The starting design was a 113-residue nanobody modelled against ribonuclease VapC from a Chloroflexota bacterium.

Target sequence: MNTYLLDTNIVSGIIRKELAPAQRLRAAIVAEDTVYLSAVVYYECKRGLLKRDANKQMDALEHVSEELAWGDVLRKDWEDAAQSWANRFNAGAPIEDADLLIAVQAKRLNAILVTDNEKDFDGLGISIENWRKAAE

Starting binder: EVQLVESGGGVVQPGGSLRLSCVASRIISSRSTRAWYRQTPGNQRDWLATIFRIFPPEYADSVKGRFTVSRDNAKNTVYLQMNSLRPEDTALYYCRDRKRGYWGQGTLVTVSS

Computed backbone of the complex, before any changes:
Amino acid sequence: MNTYLLDTNIVSGIIRKELAPAQRLRAAIVAEDTVYLSAVVYYECKRGLLKRDANKQMDALEHVSEELAWGDVLRKDWEDAAQSWANRFNAGAPIEDADLLIAVQAKRLNAILVTDNEKDFDGLGISIENWRKAAE
Amino acid sequence: EVQLVESGGGVVQPGGSLRLSCVASRIISSRSTRAWYRQTPGNQRDWLATIFRIFPPEYADSVKGRFTVSRDNAKNTVYLQMNSLRPEDTALYYCRDRKRGYWGQGTLVTVSS
């Protein structure tokens, strides 16, 4: 049994009915894997859809969310993200806040972070998969 | 307490058909993802089919083309239509609710020549 946490681009792809990420989500559900929807990812998806008044995609987001486990942001996630931000800033390799929160959540949940921007998460000590790539 | 009840099992000849039902209690959403499994004595439960909230159904290779899963949301019921039954389909058949992880008690299907 695996545990996954989906990044914003992967959730957006599923909502837009992209074949590869939707197929991988169905496989994870059949395998009885746990798949998290981070509160951060939900927020990013929802605000973009609301900005565009994308009602059909907003409905799809809510239906997809019913298949997923909800991933709250804990105080520890904020603390860990703040530390990682400081480390990255001091190393001259800054990273966006949403990406840091998603990464520390994935680490805390022992989840594989599912993203198509694999390099953005290099060096953060988390397992990564890309559901837009063929499994080879 | 019992949250899922399977029914419709019985004895059929090879090549025959059966329709199993899985009625869920009201605490289980009528649109929830549900799955069918089967088990023979001394073995683990084998996955057969999943009916999703928003995706097309998925089937195990061993039953693809012979079994069809469907739902009636008004009755909070999921069905497994089993056609072209074979002796190796003899098993105890279970319904499972993904979100809550409930199992039914099972319904026995016997395919005998």

The binder's CDR2 loop lay across two helical stretches of the target, with F52 and F55 near target R26, and R53 and I54 against target H63. From CDR3, R96 and R98 reached the loop carrying target E32 and D33.

All structures and binding effects described here were predicted, and none were measured. Numbering is sequential along each chain and follows no antibody scheme. Residues belong to the binder unless marked as the target's.

## Mutant 1: F52H/I54H

In CDR2, F52 rested against target R26 and I29, and I54 against target H63 and V64. F52H/I54H gave a large loss of predicted affinity. No reliable binding mode emerged, perhaps because histidine was too polar for these largely hydrophobic contacts. The starting sequence remained the working design.

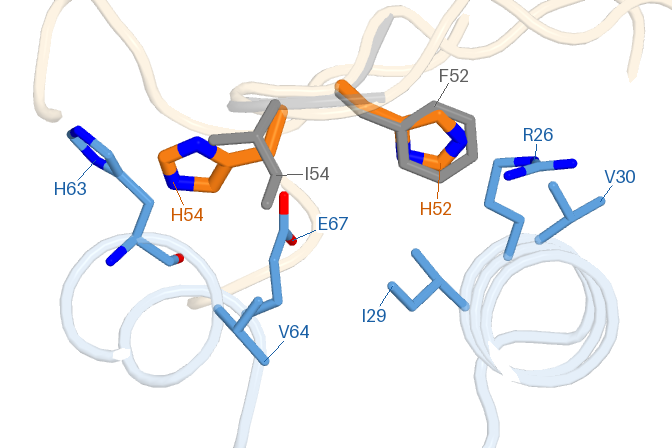
F52H/I54H overlaid on the earlier pose near target R26, I29, H63 and V64, with old side chains gray, new ones orange and target residues blue. In every panel, a dashed line is a polar contact in that particular model; some don't hold up in repeat predictions, and the text doesn't count them.

## Mutant 2: I54T/E58Q

I54 touched target H63 and V64, while E58, also in CDR2, formed a salt bridge with target R26 and leaned on target V30. Predicted binding deteriorated after I54T/E58Q. T54 kept only target H63, and Q58 merely grazed its partners. Either the reduced hydrophobic surface or the missing charge could have been responsible.

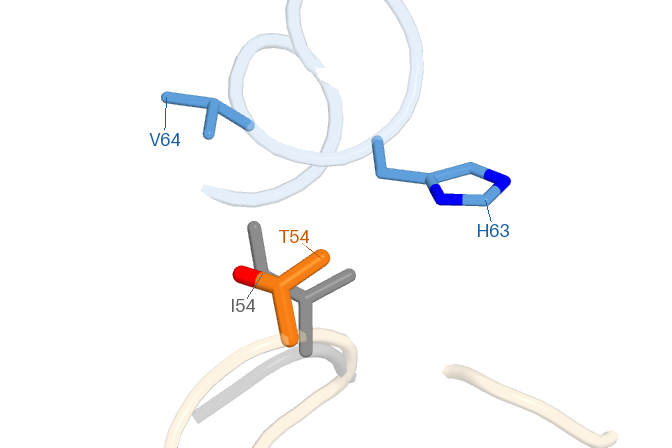
I54T beside target H63 and V64.

## Mutant 3: F52Q/R98A

F52 and R98 both lay against target I29, and R98 also hydrogen-bonded to the backbone of target I29 and D33. F52Q/R98A was predicted to be strongly affinity-lowering. The binder could not be placed with confidence, plausibly because two large side chains had been removed from the same patch.

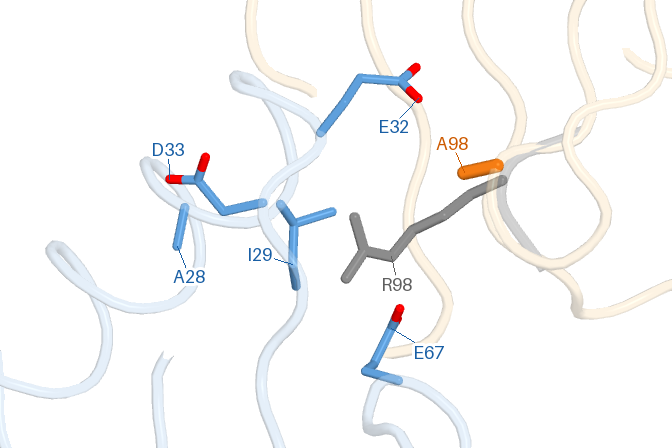
R98A overlaid on the earlier pose near target I29, E32 and D33.

## Mutant 4: S30A/F55L

S30 in CDR1 had no stable contact, whereas F55 touched target I14, L25 and R26. S30A/F55L brought a gain in predicted affinity and became the working design. L55 gave up target I14, but new packing joined R31 to target H63, R53 to target E67 and I54 to target A60. The smaller leucine may have let the loop settle, although a contribution from S30A could not be excluded.

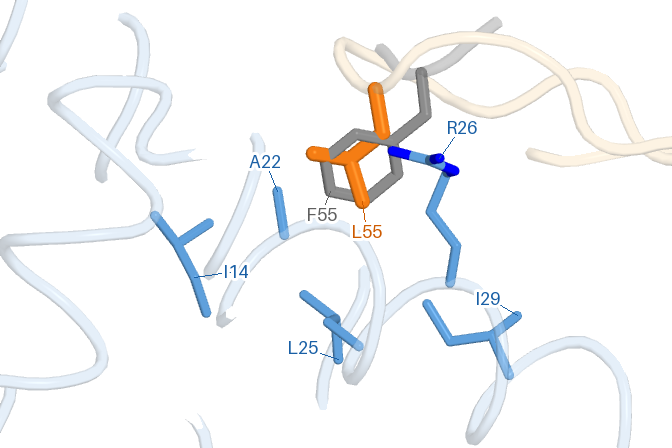
F55L among target I14, L25 and R26.

## Mutant 5: P56W/K99N

P56 in CDR2 met target R26 through packing and a backbone hydrogen bond. K99 in CDR3 engaged both the backbone and the charge of target E66. Predicted binding remained comparable after P56W/K99N, so the pair was not kept. W56 added contacts with target L19 and A22, while N99 lost the salt bridge, and these effects may have cancelled.

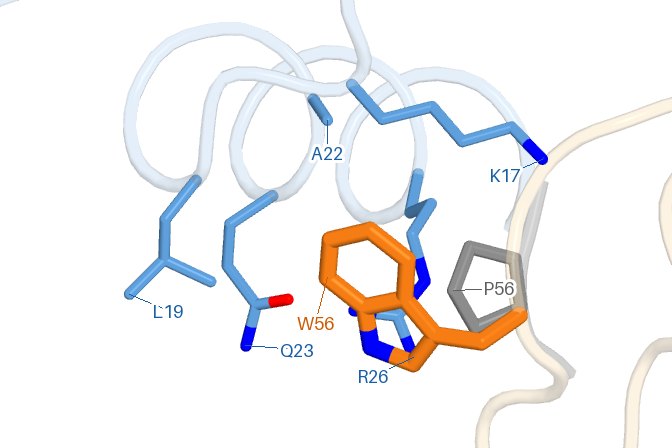
P56W near target L19, A22 and R26.

## Mutant 6: R31K/S32L

In CDR1, R31 lay against target H63 and hydrogen-bonded to it, while S32 had no regular partner. R31K/S32L was computed to be strongly affinity-lowering. K31 lost its hold, L32 only brushed target E66, and R53 exchanged packing for a salt bridge. Lysine preserved the charge, so arginine's flat guanidinium group may have mattered, or leucine may have disturbed the loop.

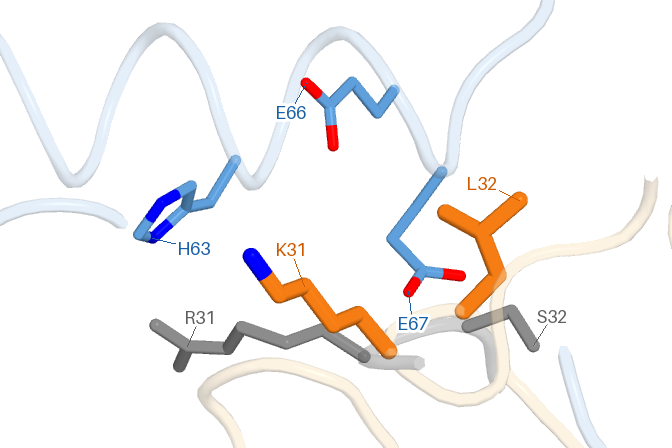
R31K/S32L near target H63, E66 and E67.

## Mutant 7: R31I/L55F

R31 engaged target H63, and L55 touched target L25 and R26. R31I/L55F, which restored the original phenylalanine, caused a large loss of predicted affinity. F55 additionally reached target A22, but I31 made no lasting contact and I54 left target A60. Undoing contacts acquired with S30A/F55L probably contributed.

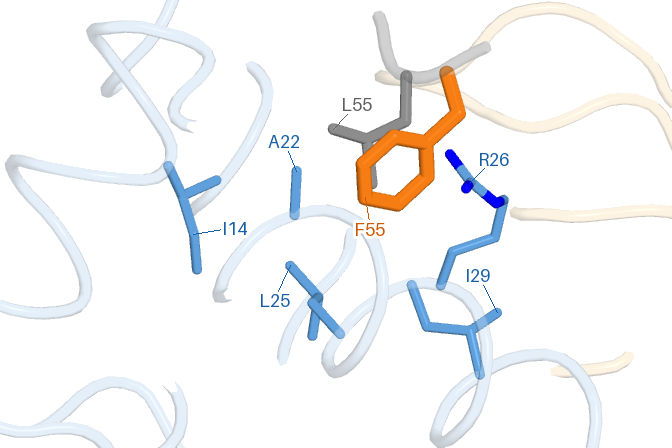
L55F among target A22, L25 and R26.

## Mutant 8: T50I/P56Y

T50 in CDR2 grazed target V30, and P56 held target R26. Modelled binding deteriorated after T50I/P56Y. I50 made only marginal contacts, and Y56 kept the packing but lost the backbone hydrogen bond. R31 and R53 also lost packing, which suggested a shift across the interface.

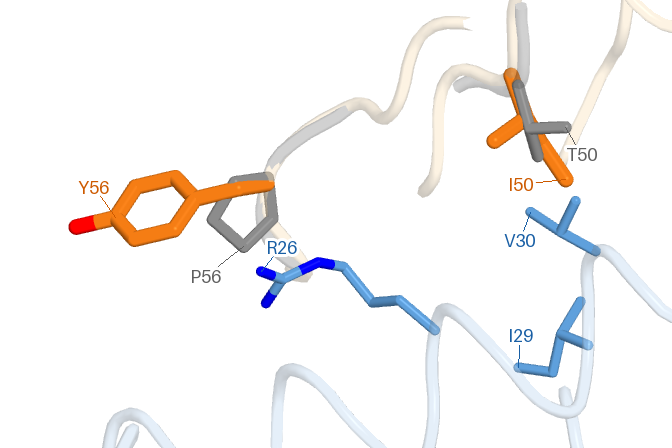
T50I/P56Y beside target R26, I29 and V30.

## Mutant 9: T50L/F52P

T50 sat at the edge of target V30, while F52 covered target R26 and I29. T50L/F52P was predicted to lower affinity sharply, and no dependable complex was obtained. Proline removed the aromatic ring and restricted the backbone, either of which could have disrupted CDR2. The effect of T50L could not be separated.

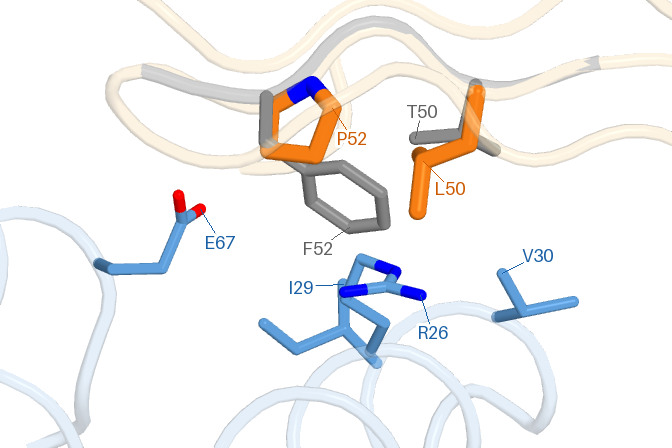
T50L/F52P overlaid on the earlier pose near target R26, I29 and V30.

## Mutant 10: P56F/R98Q

P56 contacted target R26, and R98 bonded to the backbone of target I29 and D33. P56F/R98Q produced a large loss of predicted affinity. The binder's placement became uncertain, so contacts offered no explanation. Since a bulky residue at 56 had been tolerated in P56W/K99N, the shorter, neutral Q98 was a reasonable suspect.

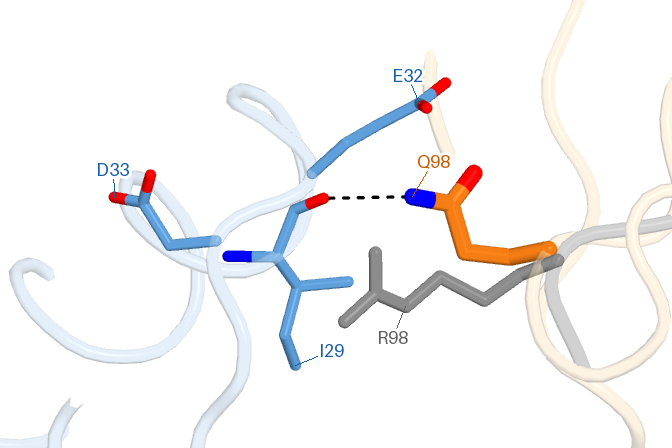
R98Q near target I29, E32 and D33.

## Mutant 11: T33S/R34K

In CDR1, T33 hydrogen-bonded to target E67, and R34 had no persistent target contact. Predicted binding deteriorated greatly after T33S/R34K. S33 kept the bond and K34 stayed unengaged, although R31 lost its packing against target H63. These modest changes did not explain so large an effect.

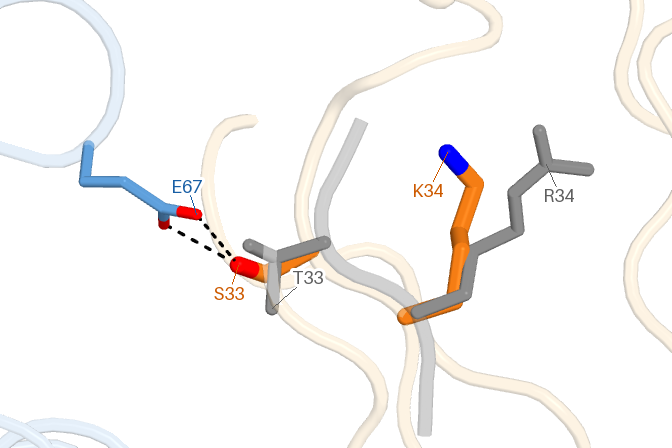
T33S/R34K with target E67.

## Mutant 12: T50V/F52D

T50 scarcely reached target V30, whereas F52 pressed against target R26 and I29. T50V/F52D was computed to be strongly affinity-lowering, and no convincing binding mode remained. Burying aspartate beside a hydrophobic residue would be costly, but the simplest inference from all four F52 replacements was that the site needed a large nonpolar side chain.

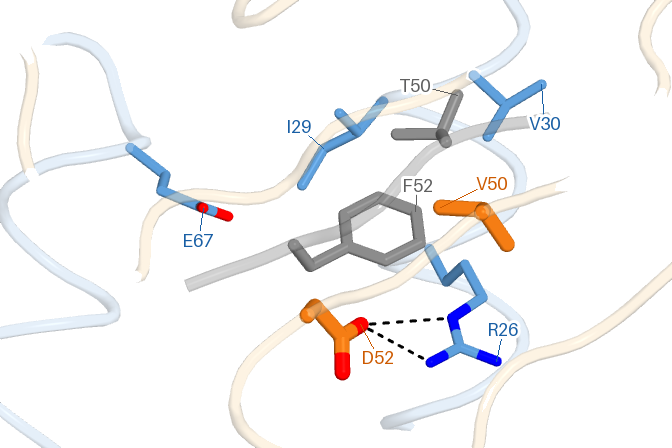
T50V/F52D overlaid on the earlier pose near target R26, I29 and V30.

## Mutant 13: R31E/E58A

R31 bonded to target H63, and E58 paired with target R26. R31E/E58A led to a loss of predicted affinity. E31 disengaged, and A58 only skimmed target R26 and V30. Every R31 replacement had now lost target H63, which pointed to the arginine, although the missing salt bridge might also have counted.

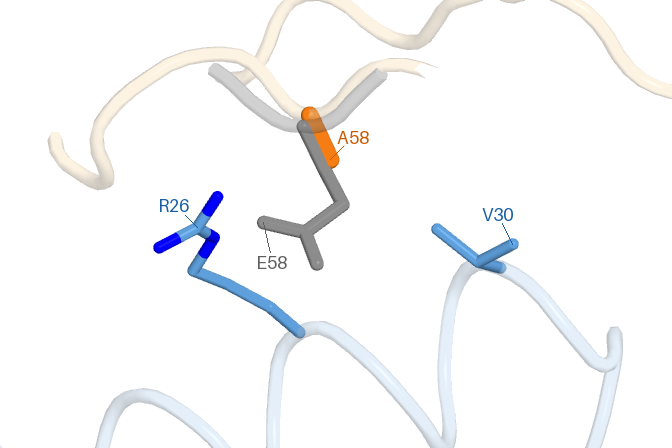
E58A beside target R26 and V30.

## Mutant 14: I54W/R98K

I54 rested on target A60 and H63, and R98 held the backbone of target I29 and D33. Predicted binding remained comparable after I54W/R98K, leaving the working design unchanged. W54 touched target I14, H63 and V64. K98 still lay against target I29 but traded the backbone bonds for a salt bridge with target E32. The new interactions apparently balanced those lost.

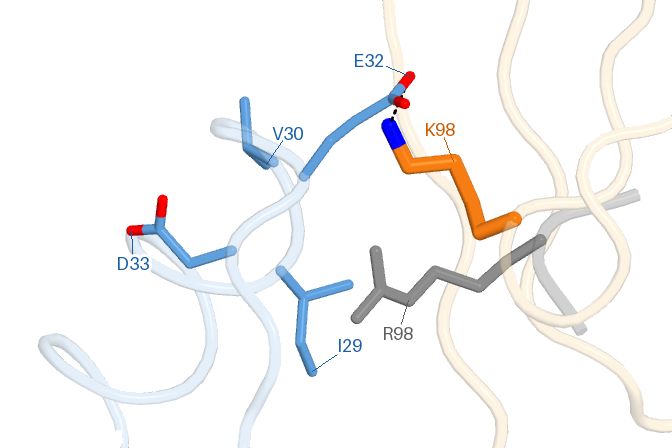
R98K near target I29, E32 and D33.

## Mutant 15: E58A/R98Y

E58 contacted target R26 and V30, while R98 engaged target I29 and D33. E58A/R98Y was predicted to be affinity-enhancing and was carried forward. A58 again lost the salt bridge, but Y98 packed against target I29 and hydrogen-bonded to the backbone of target D33. R53 gained a salt bridge with target E66, and K99 a bond to the backbone of target L68. Tyrosine probably suited the site by combining a broad ring with a hydroxyl, although neither mutation was tested alone.

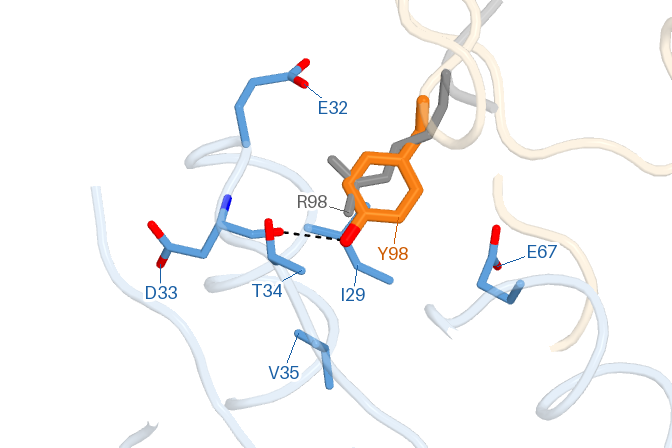
R98Y near target I29, E32 and D33.

## The resulting design

The best design was S30A/F55L/E58A/R98Y. Its predicted binding was far better than that of the starting design, and its interface was modelled with moderate confidence.

Final binder: EVQLVESGGGVVQPGGSLRLSCVASRIISARSTRAWYRQTPGNQRDWLATIFRILPPAYADSVKGRFTVSRDNAKNTVYLQMNSLRPEDTALYYCRDYKRGYWGQGTLVTVSS

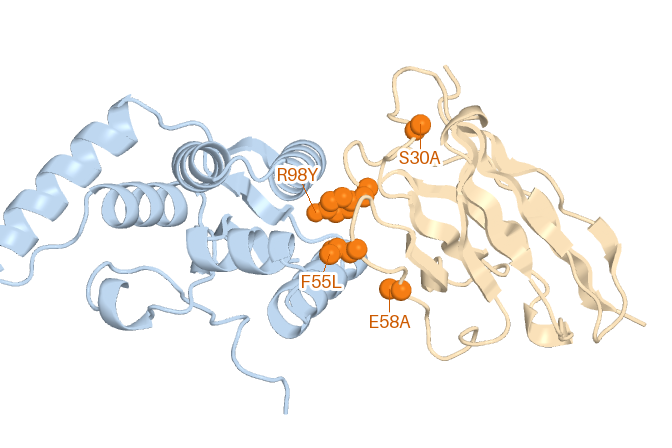
The final complex, with the target pale blue, the binder pale orange and the mutated side chains as orange spheres.

## What the target favored

The predictions favored a hydrophobic CDR2 surface: phenylalanine at 52 against target R26 and I29, a sizeable nonpolar residue at 54 beside target H63, and leucine over phenylalanine at 55. At 98, they favored a side chain long enough to pack against target I29 while making a polar contact nearby, as tyrosine did.

Around this core, the best design kept R31 on target H63, the backbone of P56 bonded to target R26, and R53 and K99 at target E66. T33 bonded to target E67, while Y37 and R96, neither of them varied, held target E32. The salt bridge from E58 was dispensable, at least alongside Y98.

The predictions disfavored replacing F52 or R31, shortening residue 98 to alanine or glutamine, and even the conservative T33S/R34K. Because every mutant carried two mutations, preferences at individual positions remained inferences.